Designing a minibinder for L-threonylcarbamoyladenylate synthase

How does a small protein hold on to a surface that is partly oily, partly charged and partly bare backbone? That is the problem posed by this site on L-threonylcarbamoyladenylate synthase from Rikenellaceae, where a helical stretch of leucines and acidic residues lies near a strand bearing hydrophobic side chains. Nonpolar groups gain from being covered, while charges and backbone groups give up water at a cost unless they find new partners.

The target sequence is: MDEIIKEAVEVLRRGGLILYPTDTVWGIGCDATNPEAVARIYDLKRSVNKKGMIILLDRVEKVGRYFRTVPDVAWDLMELTTSPLTLIMPDAVGVAENLIPEEGTLAVRVPDHEFCRRLIGRLGRPLVSTSANISGEATPTRFGEISAEIKGGVEFVVPASCEGNPTRTASSIMMIDGTGLFKVIR

The starting design, a helical minibinder of 89 residues, is: SLMGEFEKLMSKFLKVLSKIMERRGVKNKLHQLELKVIAVLLARYIVFKGMRELLAKSIKDAYENLEDVGFSLERAIEIHKEVIKKALN

Structure prediction before any mutation:
């Protein structure tokens, strides 16, 4: 695992893309502070609305680095959840501008996944995550369902041995505004 | 301090809630999470009296979200009433 993480980090640091496992489904990722790498992911997915990307962090306490304010309920949700949870919050900072739509919101998740935690911790930056499919196609739930086009579109494919025990189901999503009012999206 | 009071009350609410959810068969993890968040908001509401108007809106919103994901509002209110009663005895 250490050699796999080292190679993935080297690819990410030079602006490359990776295909990697998470606690939910496989994702396409890049350094979230690199707008050129983000644009490559949009191009690979043929994404027209440029939404549907999230950032992954290795620890809850780092979330405050990427939002001007984080309401108390957001901290509570992230600490209390026992299943994968994505929060969409306003006033995002510190990531590539082409990740942030006009309304200023950003989706964030802290995965419960050993490979992801170690990778993100060693990268030292937020990791982009989006499903490993062309936009509009079904989300792969297993490595073997990922198309050759997606696998061939990245610089490094993390070995499936790093997959662990994923849920194989997309995370829950909650939107939270700056006052702490929230809505369950799914 | 008020923060110390909040943390003590919150911890007690979450312990009592865990037992009630187990007894009442609340197994859906999203339902459990939302019931826990409401319990935390209720503890904050009780302790931080200057924030009650904002917290009341947050609590109302949280109950609506829970109902939207298929958990009975009446059942949720009964659960939290029991939490408060047992924790503050």
């Amino acid at each position: 695992m250490d050699e796999i993480i080292k190679e993935a980090v080297e690819v990410l640091r030079r602006g490359g893309l990776i295909l990697y496992p998470t606690d939910t489904v496989w994702g396409i990722g890049c350094d979230a502070t690199n707008p050129e790498a983000v644009a490559r992911i949009y191009d690979l997915k043929r994404s027209v609305n440029k939404k549907g990307m999230i950032i992954l962090l290795d620890r809850v306490e780092k979330v405050g680095r990427y939002f001007r304010t984080v309401p108390d309920v957001a901290w509570d949700l992230m600490e209390l959840t026992t299943s994968p949870l994505t929060l969409i919050m306003p006033d995002a900072v510190g990531v590539a501008e082409n990740l942030i739509p006009e309304e200023g919101t950003l989706a964030v998740r802290v995965p419960d996944h050993e490979f992801c935690r170690r990778l993100i911790g060693r990268l030292g930056r937020p990791l982009v995550s989006t499903s490993a499919n062309i936009s509009g196609e079904a989300t792969p739930t297993r490595f073997g369902e990922i198309s050759a086009e997606i696998k061939g579109g990245v610089e490094f494919v993390v070995p499936a041995s790093c997959e662990g025990n994923p849920t194989r189901t997309a995370s829950s999503i909650m939107m939270i505004d700056g006052t702490g009012l929230f809505k369950v999206i799914r | 301090s008020l923060m110390g009071e909040f943390e003590k009350l919150m911890s007690k609410f979450l312990k009592v809630l865990s037992k009630i959810m187990e007894r009442r068969g609340v197994k859906n993890k999203l339902h459990q999470l939302e019931l826990k968040v409401i319990a935390v908001l209720l503890a904050r509401y009780i302790v931080f009296k200057g924030m009650r108007e904002l917290l009341a809106k947050s609590i109302k919103d949280a109950y609506e979200n829970l109902e939207d994901v298929g958990f009975s509002l009446e059942r949720a209110i009964e659960i939290h009433k029991e939490v408060i009663k047992k924790a503050l005895n």

Every complex here is a computed model, and every outcome is predicted from such models rather than measured. Each design edits the template, meaning the best design so far, and is compared with it.

Design 1. Ala62→Val enlarges a residue in the binder's helix 3 that rests against target Phe182. What verdict describes the consequence for binding? Prediction: Decline, and a large one. The variant has no reliable placement on the target. Valine may be too bulky for this spot, and its branch next to the backbone suits a helix less well than alanine does. We keep the starting template.

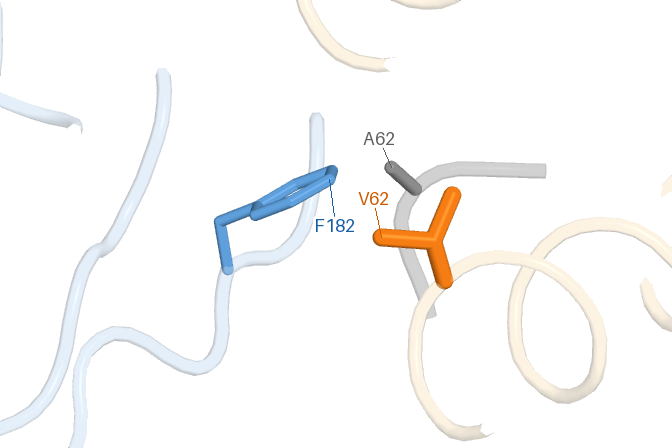
Ala62→Val beside target Phe182, with the old side chain in gray, the new one in orange and the target in blue. Here and below, any dashes link polar atoms that lie close in one sampled model; the description keeps to bonds found in a majority of the models.

Design 2. Asp61→Glu lengthens an acidic side chain in helix 3 that lies against target Leu181. Is this a neutral change as far as binding goes? Prediction: No, it is strongly detrimental, and the modelled complex is too uncertain to read. Since the charge is unchanged, the extra length or flexibility is the likely cause. Asp61 stays.

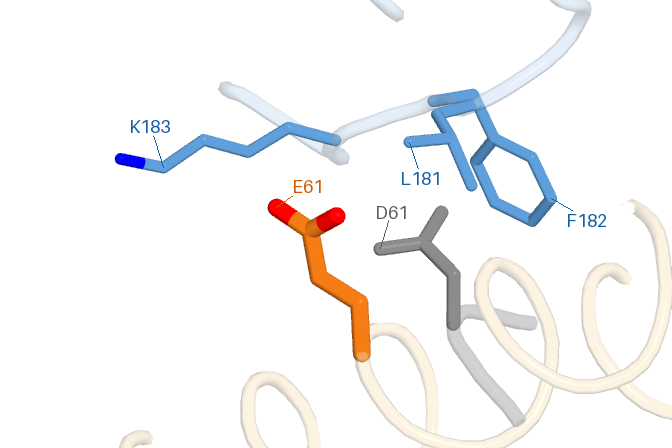
Asp61→Glu with target Leu181, Phe182 and Lys183.

Design 3. Asn65→Met replaces a helix 3 amide that lies along target Phe182, Lys183 and Val184. Is the variant a stronger binder? Prediction: No, it is a much weaker one, with no dependable bound arrangement. An amide can hydrogen bond to a strand's backbone, and the longer, nonpolar methionine is probably a poor substitute there. The template is unchanged.

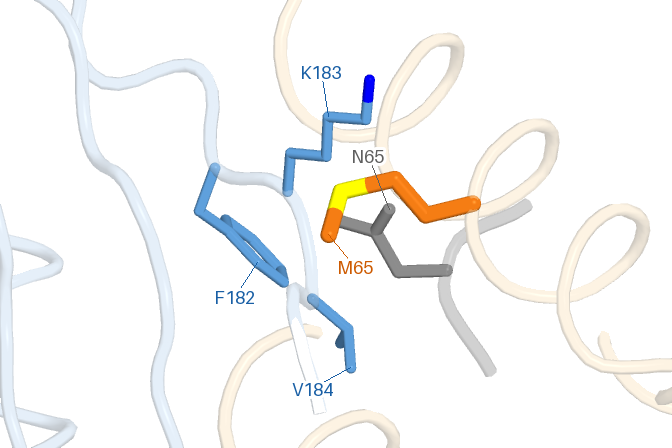
Asn65→Met with target Phe182, Lys183 and Val184.

Design 4. Lys15→Glu reverses a charge in helix 1, at a position with no persistent target contact. How does binding compare with the template's? Prediction: It is far worse, and the binder's position becomes uncertain. Direct contacts do not explain this. Added negative charge might be unwelcome even at a distance from an acidic site, or it might disturb the binder itself. We keep Lys15.

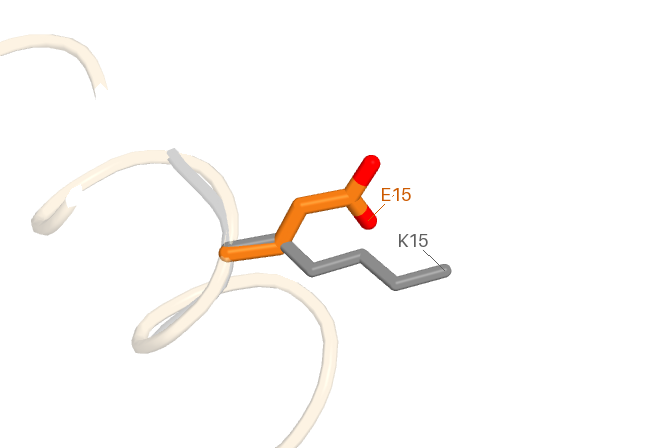
Lys15→Glu, overlaid on the template's pose, with no target residue near enough to draw.

Design 5. Leu54→Ser puts a small polar residue in helix 3, in place of a leucine that makes no lasting contact with the target. What happens to binding? Prediction: Decline, by a wide margin. No convincing complex emerges. The leucine may support the binder's own fold, which in turn positions the interface residues. The edit is dropped.

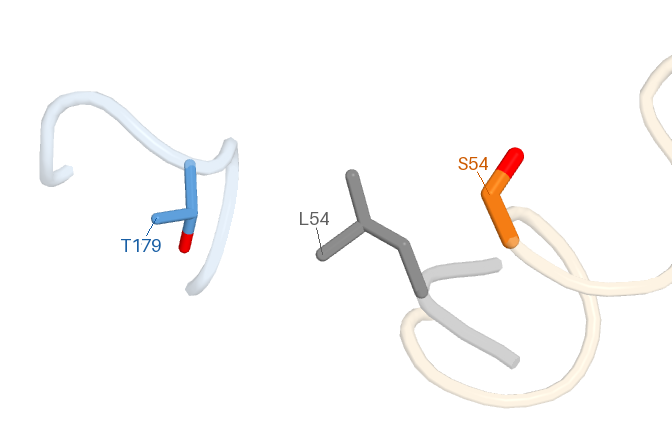
Leu54→Ser with target Thr179.

Design 6. Asn65→Gly removes the helix 3 side chain that meets target Phe182, Lys183 and Val184. Is the edit neutral for binding? Prediction: No, it is very harmful, and the binder cannot be placed with confidence. Glycine offers the strand no side chain and tends to loosen a helix. Taken with the methionine result, this suggests that asparagine's size and polarity both matter. Asn65 remains.

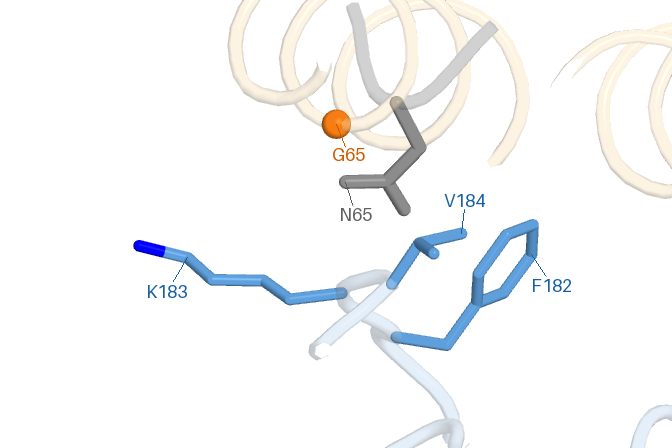
Asn65→Gly with target Phe182, Lys183 and Val184.

Design 7. Ser58→Gln lengthens a polar residue in helix 3 that has no regular contact with the target. Does this make a stronger binder? Prediction: Yes, much stronger. Gln58 brushes target Thr179, Gly180 and Leu181, while binder Arg44 loses its packing against target Asp72. Glutamine probably reaches the place where the target's loop runs into the strand, which serine is too short to do, although such light contacts explain the size of the gain only in part. This design becomes the template.

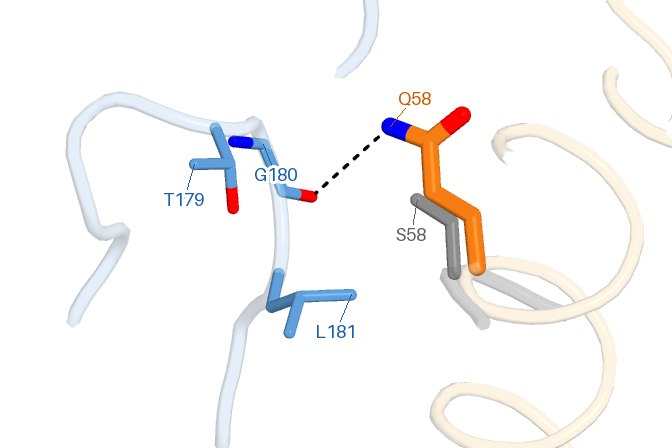
Ser58→Gln with target Thr179, Gly180 and Leu181.

Design 8. Val37→Ala trims a helix 2 residue seated against target Leu77 and Phe182. How does the variant compare with the new template? Prediction: It binds worse. Ala37 only grazes target Leu77 and Leu80 and loses Phe182, although binder Arg44 settles back against target Asp72. The smaller side chain likely leaves hydrophobic space unfilled between the target's helix and strand. We keep Val37.

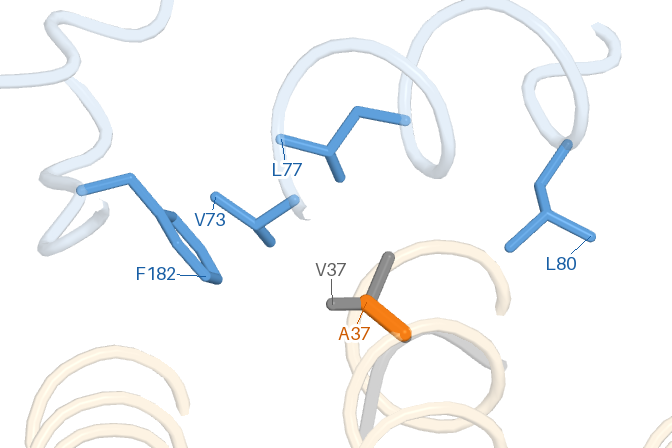
Val37→Ala with target Val73, Leu77, Leu80 and Phe182.

Design 9. Leu33→Ser changes a helix 2 residue that nestles among target Leu77, Leu80 and Thr81. Which word sums up the effect on binding? Prediction: Decline, a steep one. The model gives no trustworthy set of new contacts. Leucine against leucine buries nonpolar surface, and a short hydroxyl side chain presumably cannot cover that patch. Leu33 stays.

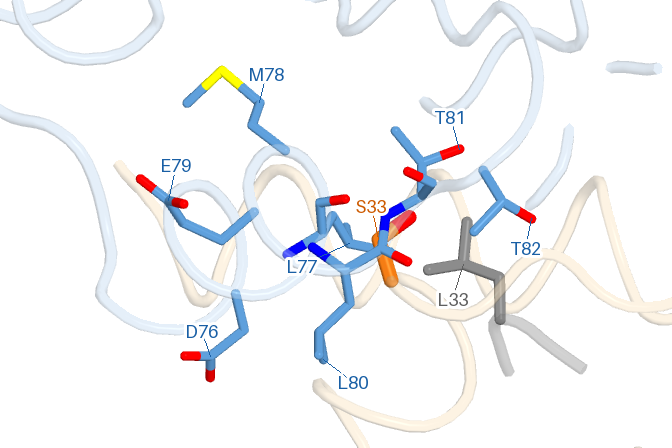
Leu33→Ser, overlaid on the template's pose, with the target stretch from Asp76 to Thr82.

Design 10. Val69→Leu adds a carbon to a helix 3 side chain that touches target Val184. Is binding indifferent to the exchange? Prediction: No, it suffers badly, and the binder finds no well-defined seat. Both residues are hydrophobic, so shape is the likelier issue: leucine may reach too far for a close fit. The template keeps Val69.

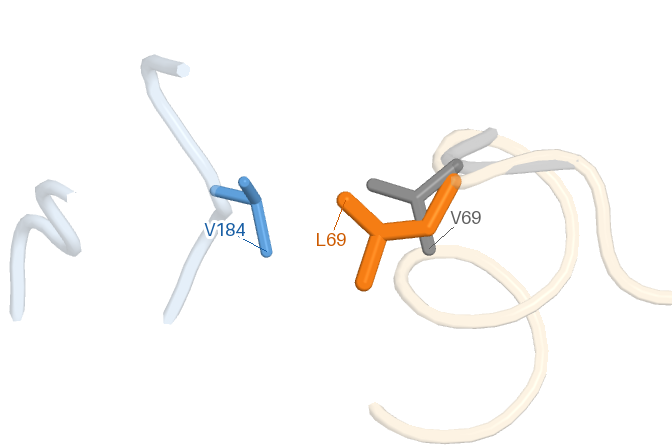
Val69→Leu, overlaid on the template's pose, with target Val184.

Design 11. Glu34→Lys reverses the charge of a helix 2 residue that, in the template, leans on target Met174. Is this variant a stronger binder? Prediction: No, it is far weaker, with no reliable docking. Contact with an uncharged methionine does not explain a preference for glutamate. Lysine may upset the local balance of charge, since the binder already has several lysines nearby. Glu34 is retained.

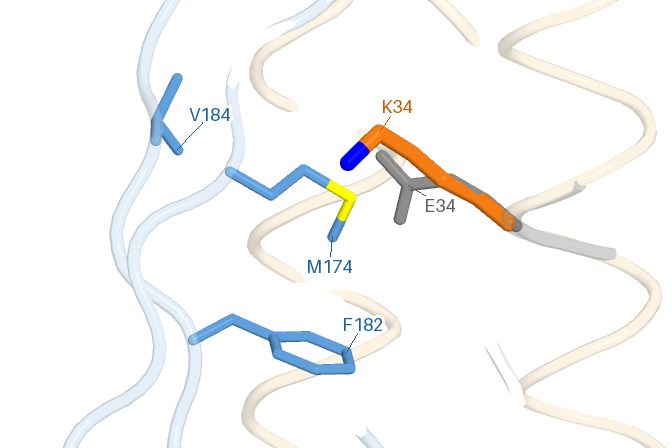
Glu34→Lys with target Met174, Phe182 and Val184.

Design 12. Leu54→Asn places an amide in helix 3, where the leucine now just skims target Thr179. Where does binding stand relative to the template? Prediction: Far below it. Asn54 holds no consistent target contact, and a new salt bridge between binder Arg52 and target Asp72 does not make up the difference. Serine and asparagine both fare poorly here, which suggests a need for hydrophobic bulk or for leucine's tendency to form a helix. We keep Leu54.

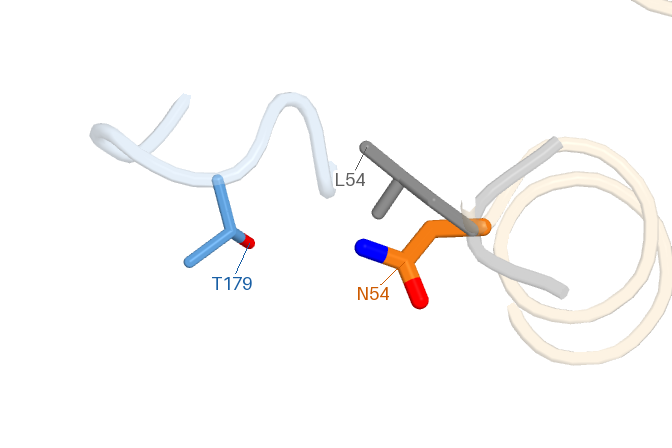
Leu54→Asn with target Thr179.

Design 13. Asn65→Tyr brings an aromatic ring into helix 3, where the template's asparagine hydrogen bonds to the backbone of target Phe182 and lies against Phe182 and Lys183. What is the effect on binding? Prediction: Decline, and it is severe. The bound arrangement is left in doubt. Methionine, glycine and tyrosine differ widely, but all lack the short amide, so its fit to the strand is probably what counts. Asn65 stays.

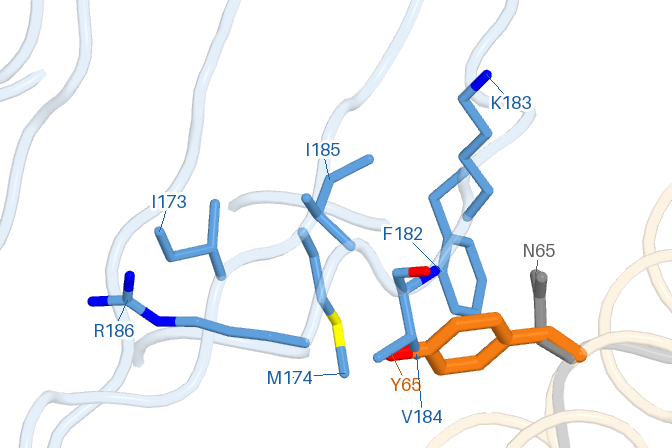
Asn65→Tyr, overlaid on the template's pose, with target residues including Met174, Phe182, Lys183 and Val184.

Design 14. Leu14→Tyr alters a helix 1 residue that sits against target Leu80. Is this change neutral for binding? Prediction: No, it is highly detrimental, and no credible complex results. A rigid ring tipped with a hydroxyl may not fit where the leucines met, or may crowd the binder's own helices. The edit is not carried forward.

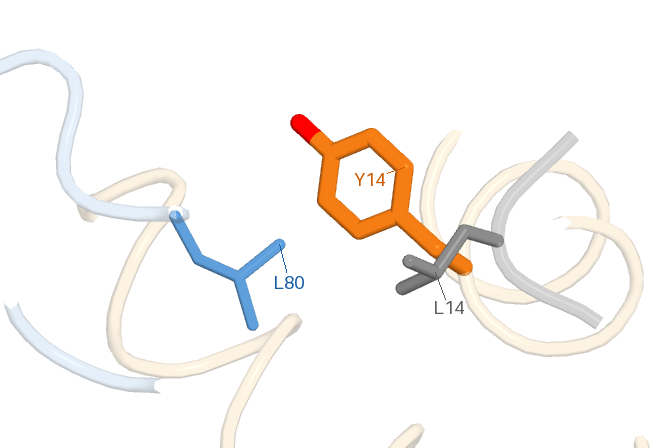
Leu14→Tyr, overlaid on the template's pose, with target Leu80.

Design 15. Lys36→Val puts a short, branched hydrophobic residue in helix 2, where lysine also contacts target Leu80. Does the variant bind more strongly? Prediction: No, much more weakly, and its placement is unresolved. Lysine's long hydrocarbon stem can serve as a packing surface. Valine probably lacks that reach, and it is less favorable in a helix. Lys36 remains.

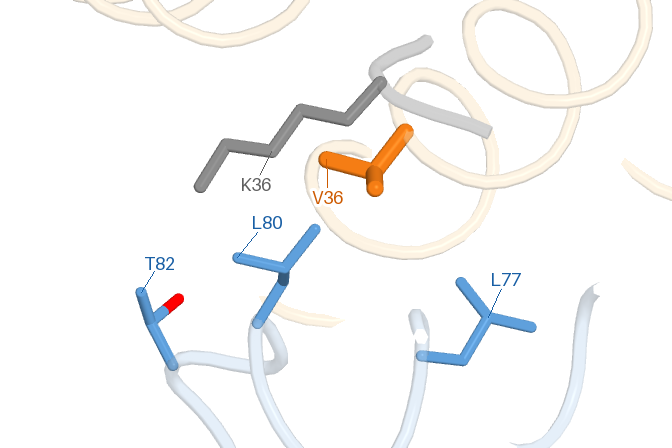
Lys36→Val with target Leu77, Leu80 and Thr82.

Design 16. Met10→Arg adds a positive charge in helix 1, where methionine has no sustained target contact. How does this binder compare with the template? Prediction: It binds better. Arg10 forms a salt bridge with target Glu79, while binder Asn65 gains packing against target Val184 and loses it against Phe182. The benefit likely comes from a long cationic side chain reaching an acid beside the hydrophobic patch. The template now carries Ser58→Gln/Met10→Arg.

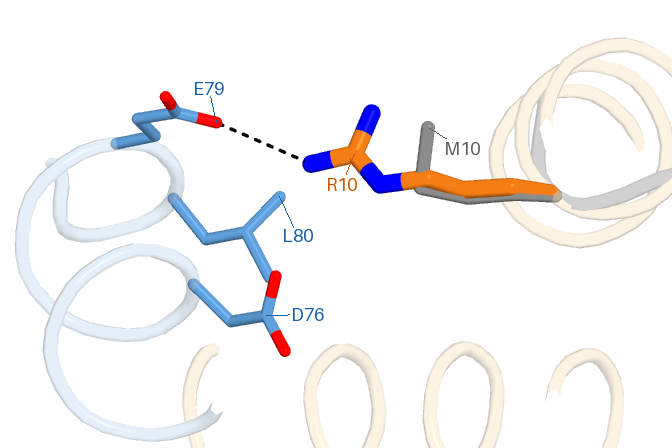
Met10→Arg with target Asp76, Glu79 and Leu80.

Design 17. Asp61→Asn swaps an acid for an amide of similar size in helix 3, where aspartate now only lightly touches target Leu181 and Phe182. What verdict fits the change in binding? Prediction: Improvement. Asn61 rests against Leu181 and hydrogen bonds to the backbone of Phe182. Binder Gln58 shifts its hydrogen bond from the backbone of target Gly180 to that of Thr179, and binder Asn65 regains its packing against Phe182. Unlike aspartate or glutamate, asparagine has a side chain that can donate a hydrogen bond and is uncharged, which plausibly suits this strand. This design becomes the template.

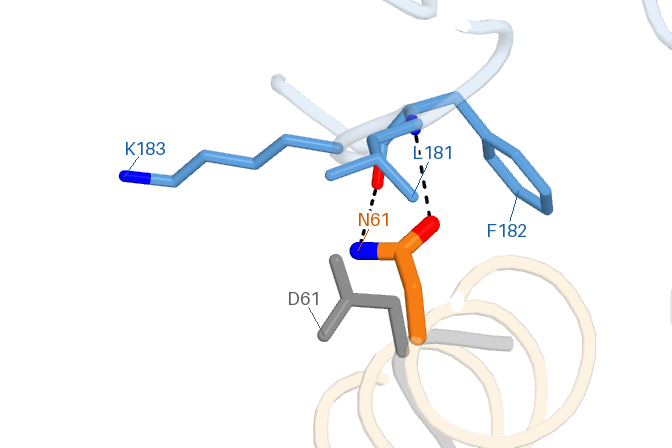
Asp61→Asn with target Leu181, Phe182 and Lys183.

Design 18. Lys36→Met removes the charge from the helix 2 side chain lying against target Leu80. Is this edit neutral as far as binding goes? Prediction: Yes, about neutral. Met36 contacts Leu80 as lysine did. Set beside the valine result, this suggests that a long, unbranched chain matters more here than charge. With no clear gain, the template keeps Lys36.

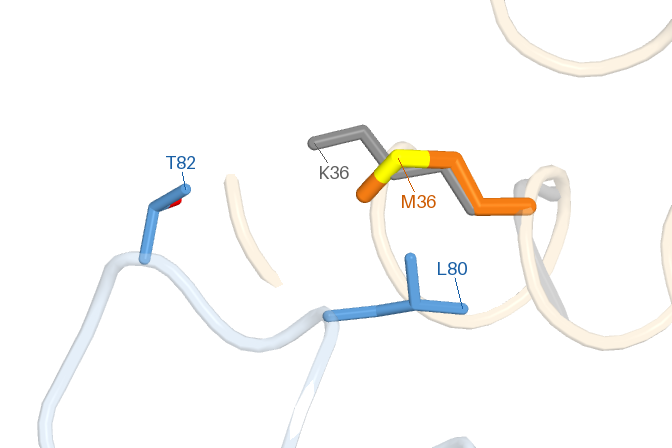
Lys36→Met with target Leu80 and Thr82.

The best of the series is design 17, which carries Met10→Arg/Ser58→Gln/Asp61→Asn. It is predicted to bind far better than the starting design, and its interface is modelled with confidence.

Its sequence is: SLMGEFEKLRSKFLKVLSKIMERRGVKNKLHQLELKVIAVLLARYIVFKGMRELLAKQIKNAYENLEDVGFSLERAIEIHKEVIKKALN

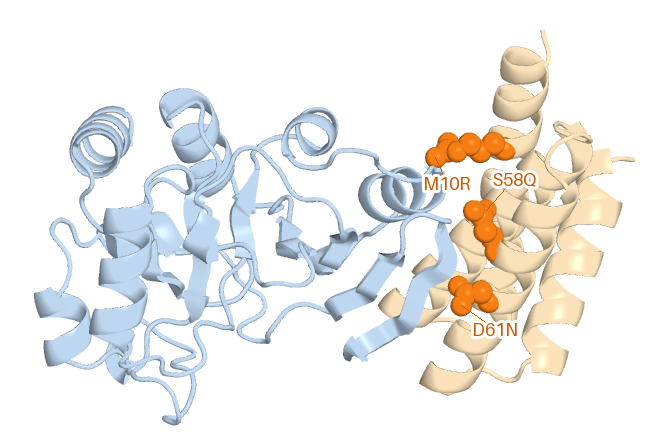
The whole final complex, with the target in pale blue, the binder in pale orange and the side chains that differ from the start as orange spheres.

So what does this target want from a binder? Along the target's loop and strand from Thr179 to Val184, the predictions favor neutral amides that reach the backbone. Binder Gln58 hydrogen bonds to Thr179, Asn61 to Phe182, and Asn65 to Phe182 and Val184. Beside them belong compact nonpolar residues, binder Ala62 against target Phe182 and binder Val69 against target Val184.

Over target Leu77 and Leu80, the predictions favor aliphatic cover from binder Leu14, Leu33 and Val37, with a long chain, lysine or methionine, at position 36. Around that patch they favor arginines that meet acids: binder Arg10 with target Glu79, and binder Arg44 with target Asp72 and Asp76.

The predictions argue against enlarging binder positions 14, 62 or 69, shrinking 33 or 37, placing valine at 36 or an acid at 61, and replacing Asn65. They also disfavor reversing the charge of binder Lys15 or Glu34 and making Leu54 polar, so a residue with little target contact should not be assumed free to change.